Designing a minibinder against a bacterial DUF4180 domain-containing protein

A tryptophan, set in a loop just beyond a helix, is the most distinctive residue of the site on our target, a bacterial DUF4180 domain-containing protein.

Target sequence: MPDVVQTRHGANVLMCAPDGPVIGDEQSAVDLMATLWGQDVQWLVLPVARLTEDFFVLRTKVAGAVVQKLQQYGFRVVIVGDIAAYVAQSTALRDFVYESNRGRQLWFVANEAELDARLSAAA

Starting binder, 92 residues: SKEAKKILKKIKENFEKISHAEINLMLRKIVKEGPDEEEQEELLKIVKKQMKKGKKQGKMSKNQAQFAVDVLGEDNPELRKKLEKVMKEVMN

A model of the two together, with the target as the first chain:
């Protein structure tokens, strides 16, 4: 399944397929962005299946490395999928998800319906 | 290399037929192999065309133009300077 650029609620979004290459470090974030220059994309939607377990373990600094690299070039990021098990095991991750979702740069949503609700509200 | 030159010529001749993502990956591969001066010149023409098309359509952000400069010029300061000149010329 290819990653697909779509317009949703007036925003141009890269919808990443769950079966694509793993995004687990700065280089894989660069690889994702390398297909996008010259295209008008503001949001990168990453299903949990594209991420590593270490992404959700904050002490590994994987999430910071990946997200900060994407944000360096102006991309906003949405993580889509069920992360309840990770959140249940880490108060630091729970707090990080809560604070991220209060902003406009990084969202954690359970499914595409929540993605659409947030994109619509931000429009 | 002759392989890099063939790829660059193919992109130039088929610019509208090759997907944008595929072009970007091909250019990235060429720069990692260390392009000679002729290959750099052809690459710059392709990048300039991409940036002009995106700007004309109102779809190229400065961040995306800067990303192309950073990625393609990462390990080659001479090419980076040339890419920065192209970006300034087009995105100005």

All structures and binding effects here are computed estimates, and none has been tested by experiment.

At the outset, binder helices 2, 3 and 4 gather around target Trp37. Binder Arg28 forms a salt bridge with target Asp31, and binder Phe67 lies on a hydrophobic patch that includes target Met33 and Tyr73. Each mutant is compared with the parent sequence, meaning the best design so far. Residues belong to the binder unless marked as the target's.

1. Q: Should we consider methionine in place of Ala68 a downgrade from the parent sequence?
A: No, the prediction is essentially a lateral move, and the parent stays. Either side chain rests against target Trp37 from helix 4. With methionine, Asn24 loses its hydrogen bond to that tryptophan's backbone, Gln50 loses its own to the same residue, and Leu25 leaves target Thr35. These losses may offset any benefit of extra bulk.

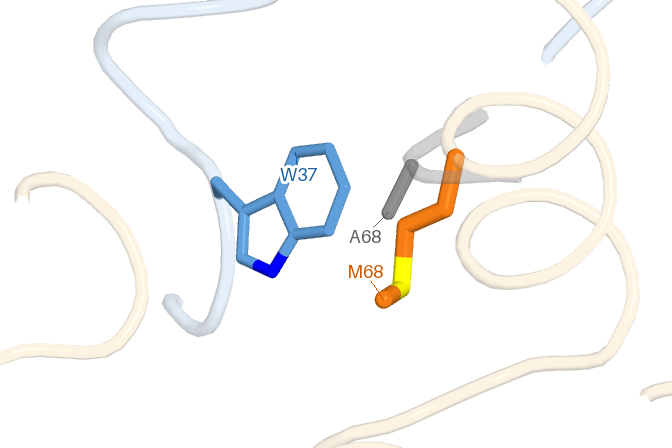
Methionine (orange) in place of Ala68 (gray), with target Trp37 in blue. Here and below, any dashes link polar atoms that lie close in one sampled model; a bond that most other predictions lack is treated as absent in the text.

2. Q: Will histidine in place of Phe67 and asparagine in place of Asp70 let the binder engage the target more strongly?
A: No, less strongly by prediction, so both are dropped. From helix 4, Phe67 covers target Val30, Met33, Ala34, Trp37 and Tyr73, while Asp70 hydrogen-bonds to that tyrosine. A more polar ring plausibly suits this greasy patch poorly, but the mutant cannot be placed reliably and the edits are not separated.

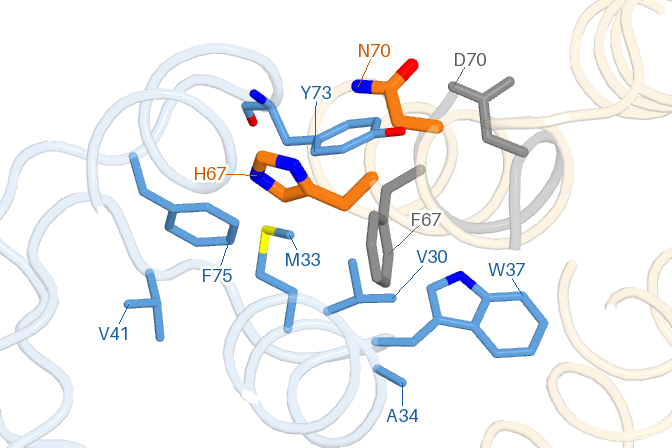
Histidine in place of Phe67 and asparagine in place of Asp70, with target Met33, Trp37 and Tyr73.

3. Q: How would you describe the impact on binding of serine in place of Lys59 and valine in place of Leu72?
A: Negative, most likely, as modelled; neither is kept. In the parent, the loop residue Lys59 lies against target Asp40, and Leu72 on helix 4 meets target Trp37. Shorter side chains may fall short of these partners, though the mutant's position is uncertain.

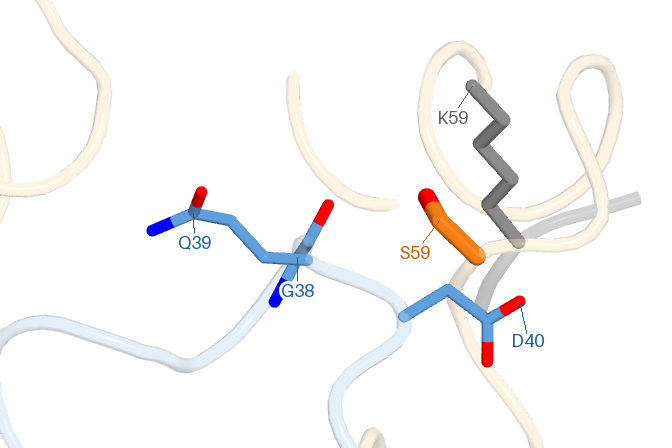
Serine in place of Lys59, laid onto the parent's pose, with target Gly38, Gln39 and Asp40.

4. Q: If we put histidine in place of Lys59, tyrosine in place of Phe67 and isoleucine in place of Leu72, do we lose affinity?
A: Yes, predicted affinity falls, and the parent stands. Tyrosine would bring a hydroxyl to the hydrophobic patch, isoleucine would branch differently beside target Trp37, and histidine would offer less positive charge near target Asp40. Without a dependable model of the complex, each remains only a suspect.

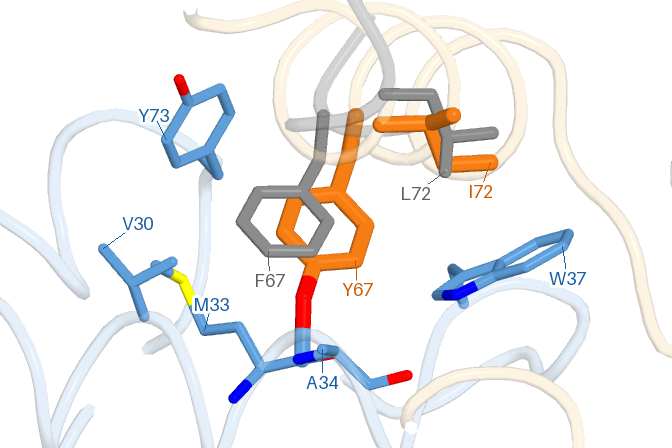
Tyrosine in place of Phe67 and isoleucine in place of Leu72, with target Met33, Trp37 and Tyr73.

5. Q: Is the mutant with leucine in place of His20 and serine in place of Gln64 a downgrade?
A: Yes, a predicted downgrade, and it is set aside. His20 on helix 2 hydrogen-bonds to the backbone of target Trp37, and Gln64 on helix 4 to that of target Gln39. Leucine's side chain cannot make such a bond and serine may be too short, although no clear arrangement emerges to confirm this.

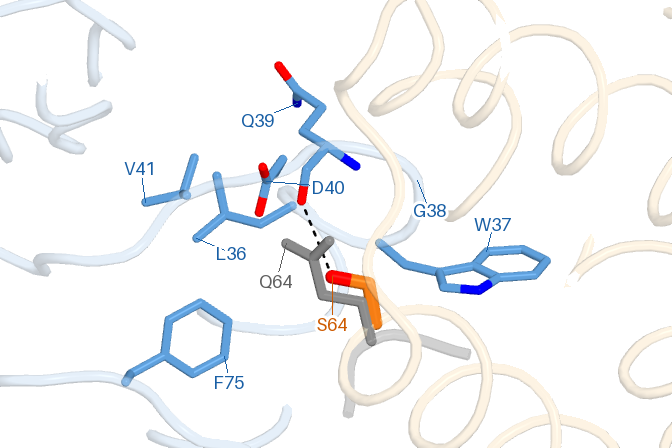
Serine in place of Gln64, with target Trp37, Gly38 and Gln39.

6. Q: Will aspartate in place of Asn63 give a stronger hold on the target?
A: Yes, a stronger one is predicted, and this becomes the parent sequence. Asn63 on helix 4 touches target Tyr73, whereas aspartate has no lasting contact, so the benefit seems indirect. Met60 now meets target Trp37, Gln50 trades its hydrogen bond to that residue for packing, and Gln64 bonds to the backbone of target Gly38. Phe67 gives up target Val30 and Ala34.

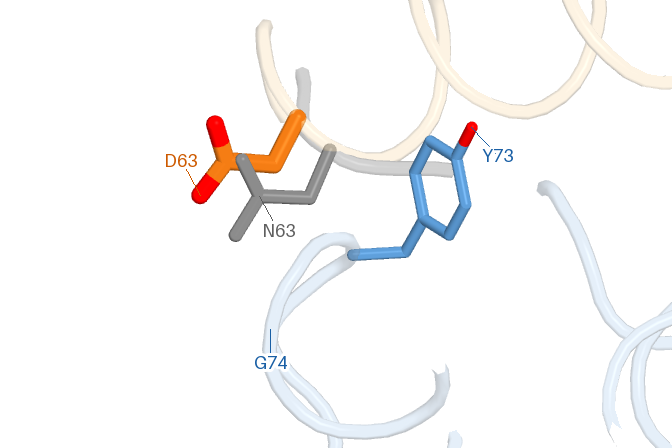
Aspartate in place of Asn63, with target Tyr73 and Gly74.

7. Q: What is the impact of arginine in place of His20, asparagine in place of Lys32 and phenylalanine in place of Gln50?
A: Strongly negative in the prediction; none is retained. In the parent, His20 grazes target Trp37 and Gly38, Lys32 on helix 2 brushes target Asp31, and Gln50 on helix 3 leans on the tryptophan. Larger residues might crowd that ring, but the mutant has no trustworthy placement.

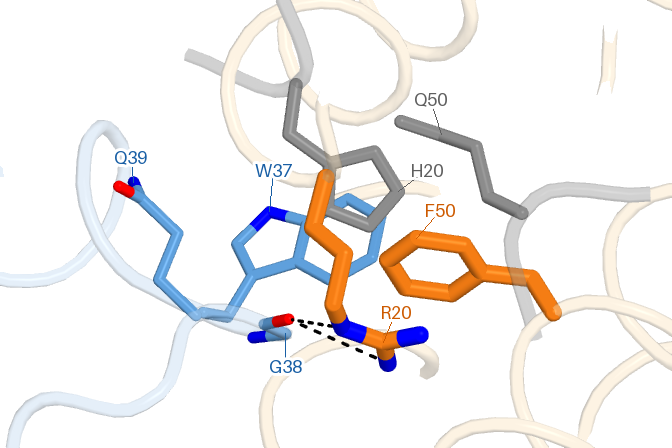
Arginine in place of His20 and phenylalanine in place of Gln50, with target Trp37, Gly38 and Gln39.

8. Q: Do we lose affinity with glutamate in place of Lys17, glutamine in place of His20 and tryptophan in place of Arg28?
A: Yes, computed affinity falls, so we keep the parent. Tryptophan cannot reproduce the salt bridge from Arg28 on helix 2 to target Asp31. Losing His20 may also matter, while Lys17 on helix 1 has no regular partner on the target. How this mutant would dock is unresolved.

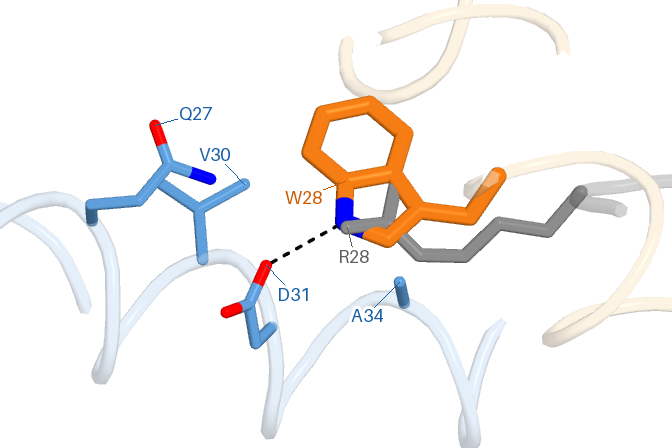
Tryptophan in place of Arg28, with target Val30, Asp31 and Ala34.

9. Q: Should asparagine in place of His20 with tyrosine in place of Gln64 count as a downgrade?
A: Yes, a large one by prediction, and both are discarded. Gln64 hydrogen-bonds to the backbone of target Gly38, where a bulky ring may not fit, and His20 lightly touches the same loop. With no convincing geometry for the mutant, we cannot divide the blame.

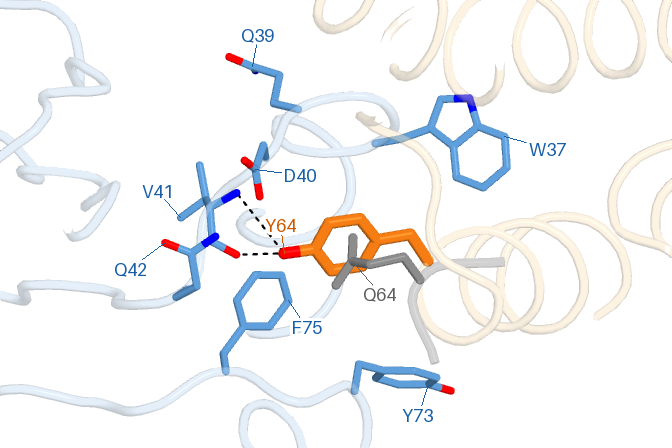
Tyrosine in place of Gln64, with target Trp37, Gln39 and Phe75.

10. Q: Will isoleucine in place of Leu43 and arginine in place of Ala68 make the binder engage more strongly?
A: Yes, more strongly in the model, and both enter the parent sequence. Position 43 on helix 3 has no sustained target contact with either residue. Arginine, like alanine, lies against target Trp37, and its long, positively charged side chain may suit an aromatic ring. Elsewhere, Leu25 reaches target Asp31 and Val71 reaches target Met33, while Asn24 and Phe67 stop packing against the tryptophan. This mutant alone cannot assign credit.

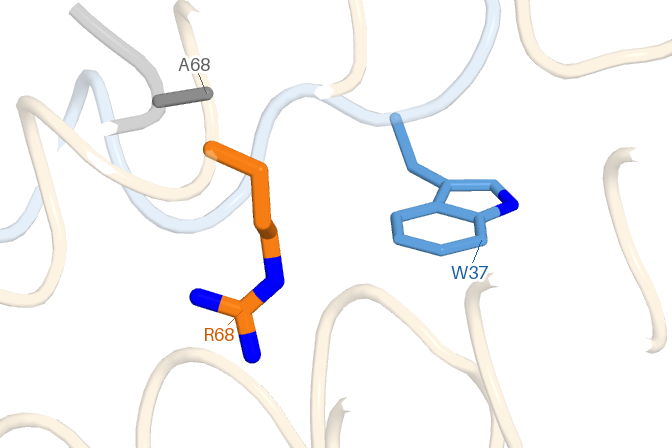
Arginine in place of Ala68, with target Trp37.

11. Q: How would you describe the impact of methionine in place of Asn24, asparagine in place of Gln64 and tryptophan in place of Glu74?
A: Very negative, the prediction says, and the parent remains. Asn24 on helix 2 hydrogen-bonds to the backbone of target Ala34, and Gln64 sits against target Gly38. Glu74, in a loop, forms a salt bridge with target Lys69 and a hydrogen bond with target Tyr73. The edits probably forfeit these polar links, though the new complex is too uncertain to inspect.

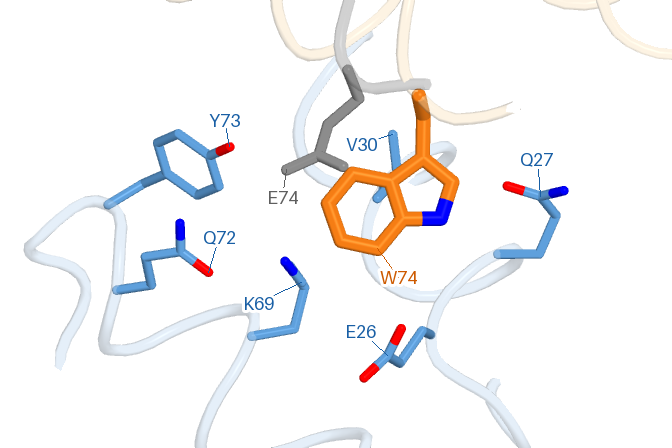
Tryptophan in place of Glu74, with target Val30, Lys69 and Tyr73.

12. Q: If we put glutamate in place of Lys53 and alanine in place of Arg68, does affinity suffer?
A: Yes, expected affinity falls, and the mutant is not adopted. Position 53 on helix 3 makes no stable target contact before or after. Alanine still touches target Trp37, but the binder shifts: Asn24 gains backbone hydrogen bonds, while His20, Leu25 and Arg28 lose packing with target Trp37, Asp31 and Val30, respectively. That trade may be unfavorable.

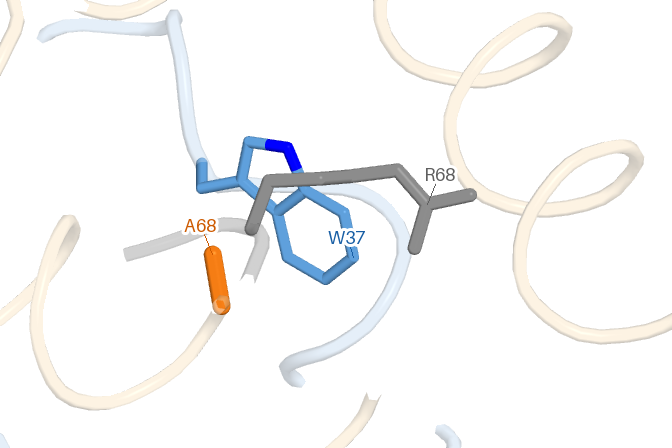
Alanine in place of Arg68, with target Trp37.

13. Q: Is glutamine in place of His20, on its own, a downgrade?
A: Yes, a severe predicted downgrade, so histidine stays. His20 rests against target Trp37, and with glutamine the binder finds no well-defined position. Since glutamine can also hydrogen-bond, we may infer that histidine's flat ring is what matters.

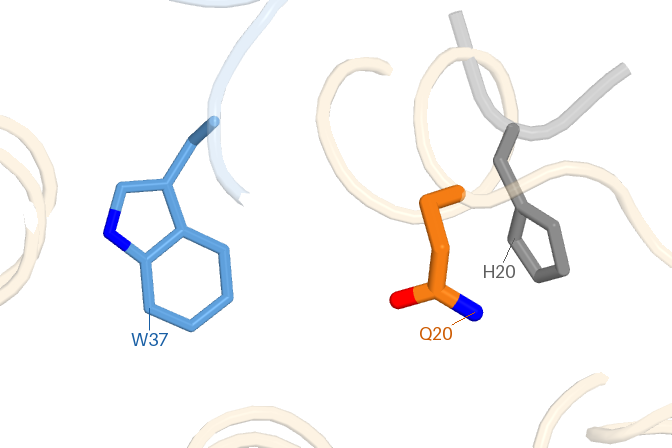
Glutamine in place of His20, with target Trp37.

14. Q: Will alanine in place of Arg68, alone, let the binder engage more strongly?
A: No, less strongly as computed, and the parent is unchanged. Alanine keeps contact with target Trp37, to which His20 and Asn24 gain hydrogen bonds. However, Ala21, Leu25 and Glu74 lose packing with target Thr35, Asp31 and Tyr73, respectively. In this sequence, arginine may help by influencing how the whole binder sits.

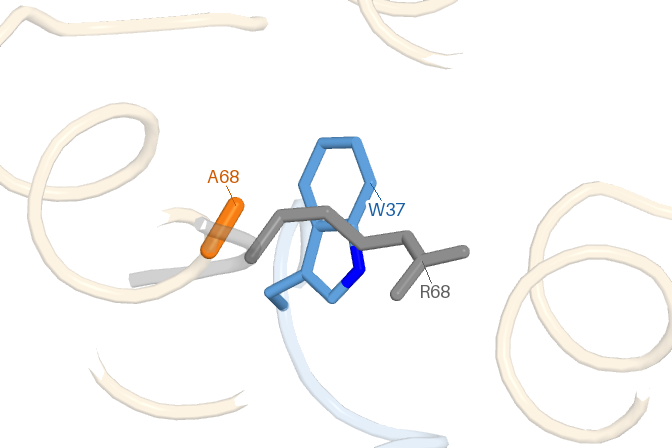
Alanine in place of Arg68, beside target Trp37.

15. Q: What impact should we expect from glutamate in place of Lys17, alanine in place of Arg68 and histidine in place of Arg80?
A: Positive, most likely, by prediction; all three pass into the parent sequence. Positions 17 and 80, on helices 1 and 5, have no persistent target contact in either form. Alanine still meets target Trp37, and Asn24 adds packing with target Ala34. Since alanine alone fares worse, the other edits seem to compensate, perhaps by lowering positive charge; the contacts do not explain it.

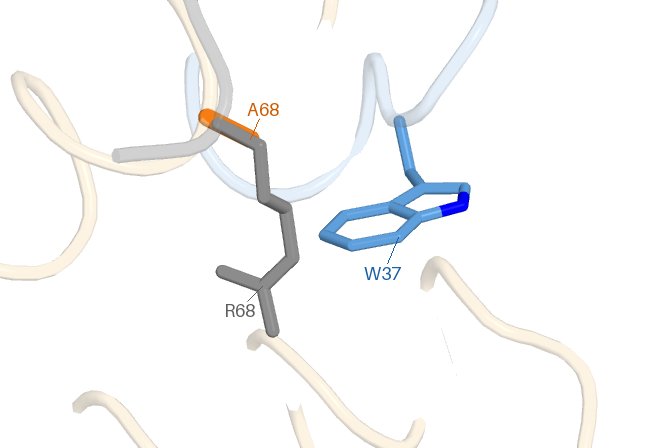
Alanine in place of Arg68, shown with target Trp37.

16. Q: With lysine in place of Arg28 and glutamine in place of Val71, do we lose affinity?
A: Yes, predicted affinity falls sharply, and neither is carried forward. Arg28 pairs with target Asp31 and touches target Val30, while Val71 on helix 4 nestles among target Met33, Ala34 and Tyr73. Lysine keeps the charge without arginine's broad tip, and glutamine would bring a polar group to a hydrophobic spot. Either could hurt, and no reliable structure tells us which.

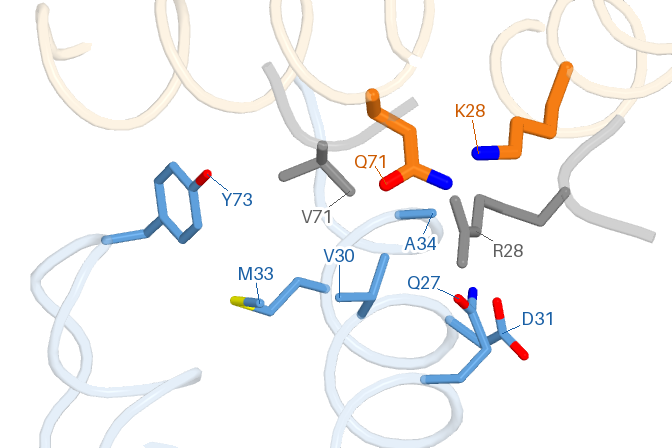
Glutamine in place of Val71 and lysine in place of Arg28, with target Asp31, Met33 and Tyr73.

17. Q: Should we consider leucine in place of Met51 with glutamate in place of Lys53 a downgrade?
A: No, a predicted upgrade, and both are kept. On helix 3, leucine takes over methionine's contact with target Trp37, while position 53 still has no consistent partner. Val71 gains contact with target Val30. Leucine may fit the ring better, or the charge change may help; these edits are not tested apart.

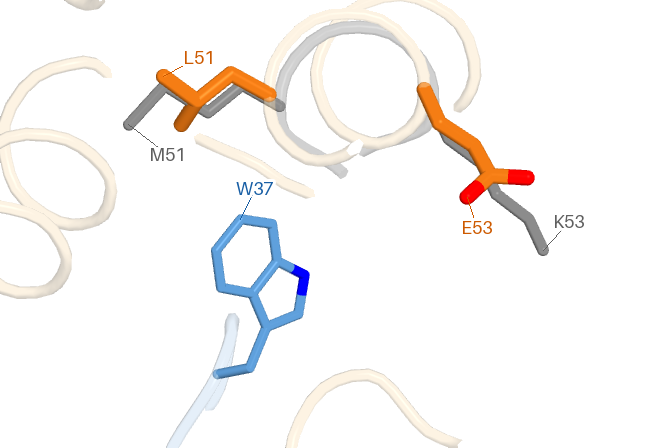
Leucine in place of Met51 and glutamate in place of Lys53, with target Trp37.

This last mutant is the best design overall, predicted to bind far better than the start, with a confidently modelled interface. It carries Glu17, Ile43, Leu51, Glu53, Asp63 and His80.

Final sequence: SKEAKKILKKIKENFEEISHAEINLMLRKIVKEGPDEEEQEEILKIVKKQLKEGKKQGKMSKDQAQFAVDVLGEDNPELHKKLEKVMKEVMN

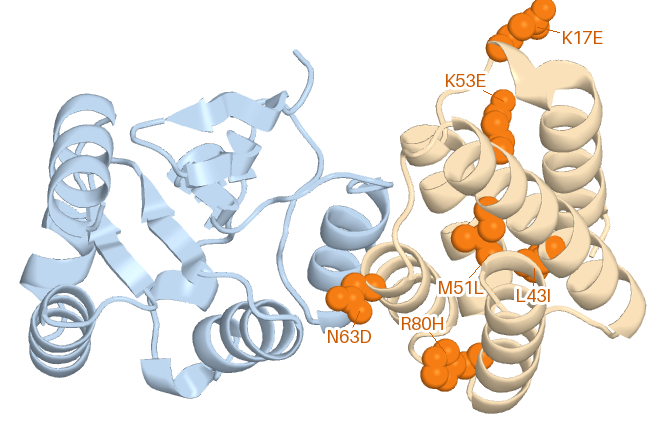
The final complex, with the target pale blue, the binder pale orange and side chains that differ from the start as orange spheres.

What does this target want? The predictions favor surrounding target Trp37 with the ring of His20 and with Gln50, Leu51, Met60 and Ala68, although the preference at position 68 depends on the rest of the sequence. They favor hydrophobic Phe67 and Val71 over target Met33 and Tyr73, and the amides Asn24 and Gln64 for bonding to the target backbone. At the edges, they favor complementary charges: Arg28 and Lys32 for target Asp31, and Glu74 for target Lys69. Acidic residues outside the interface also accompany several predicted gains, though only Asp63 is tested alone.

The predictions argue most directly against replacing His20. On evidence from combined edits, they also discourage polar groups at positions 67 and 71, and bulky aromatics in place of the polar residues at 28, 50, 64 and 74.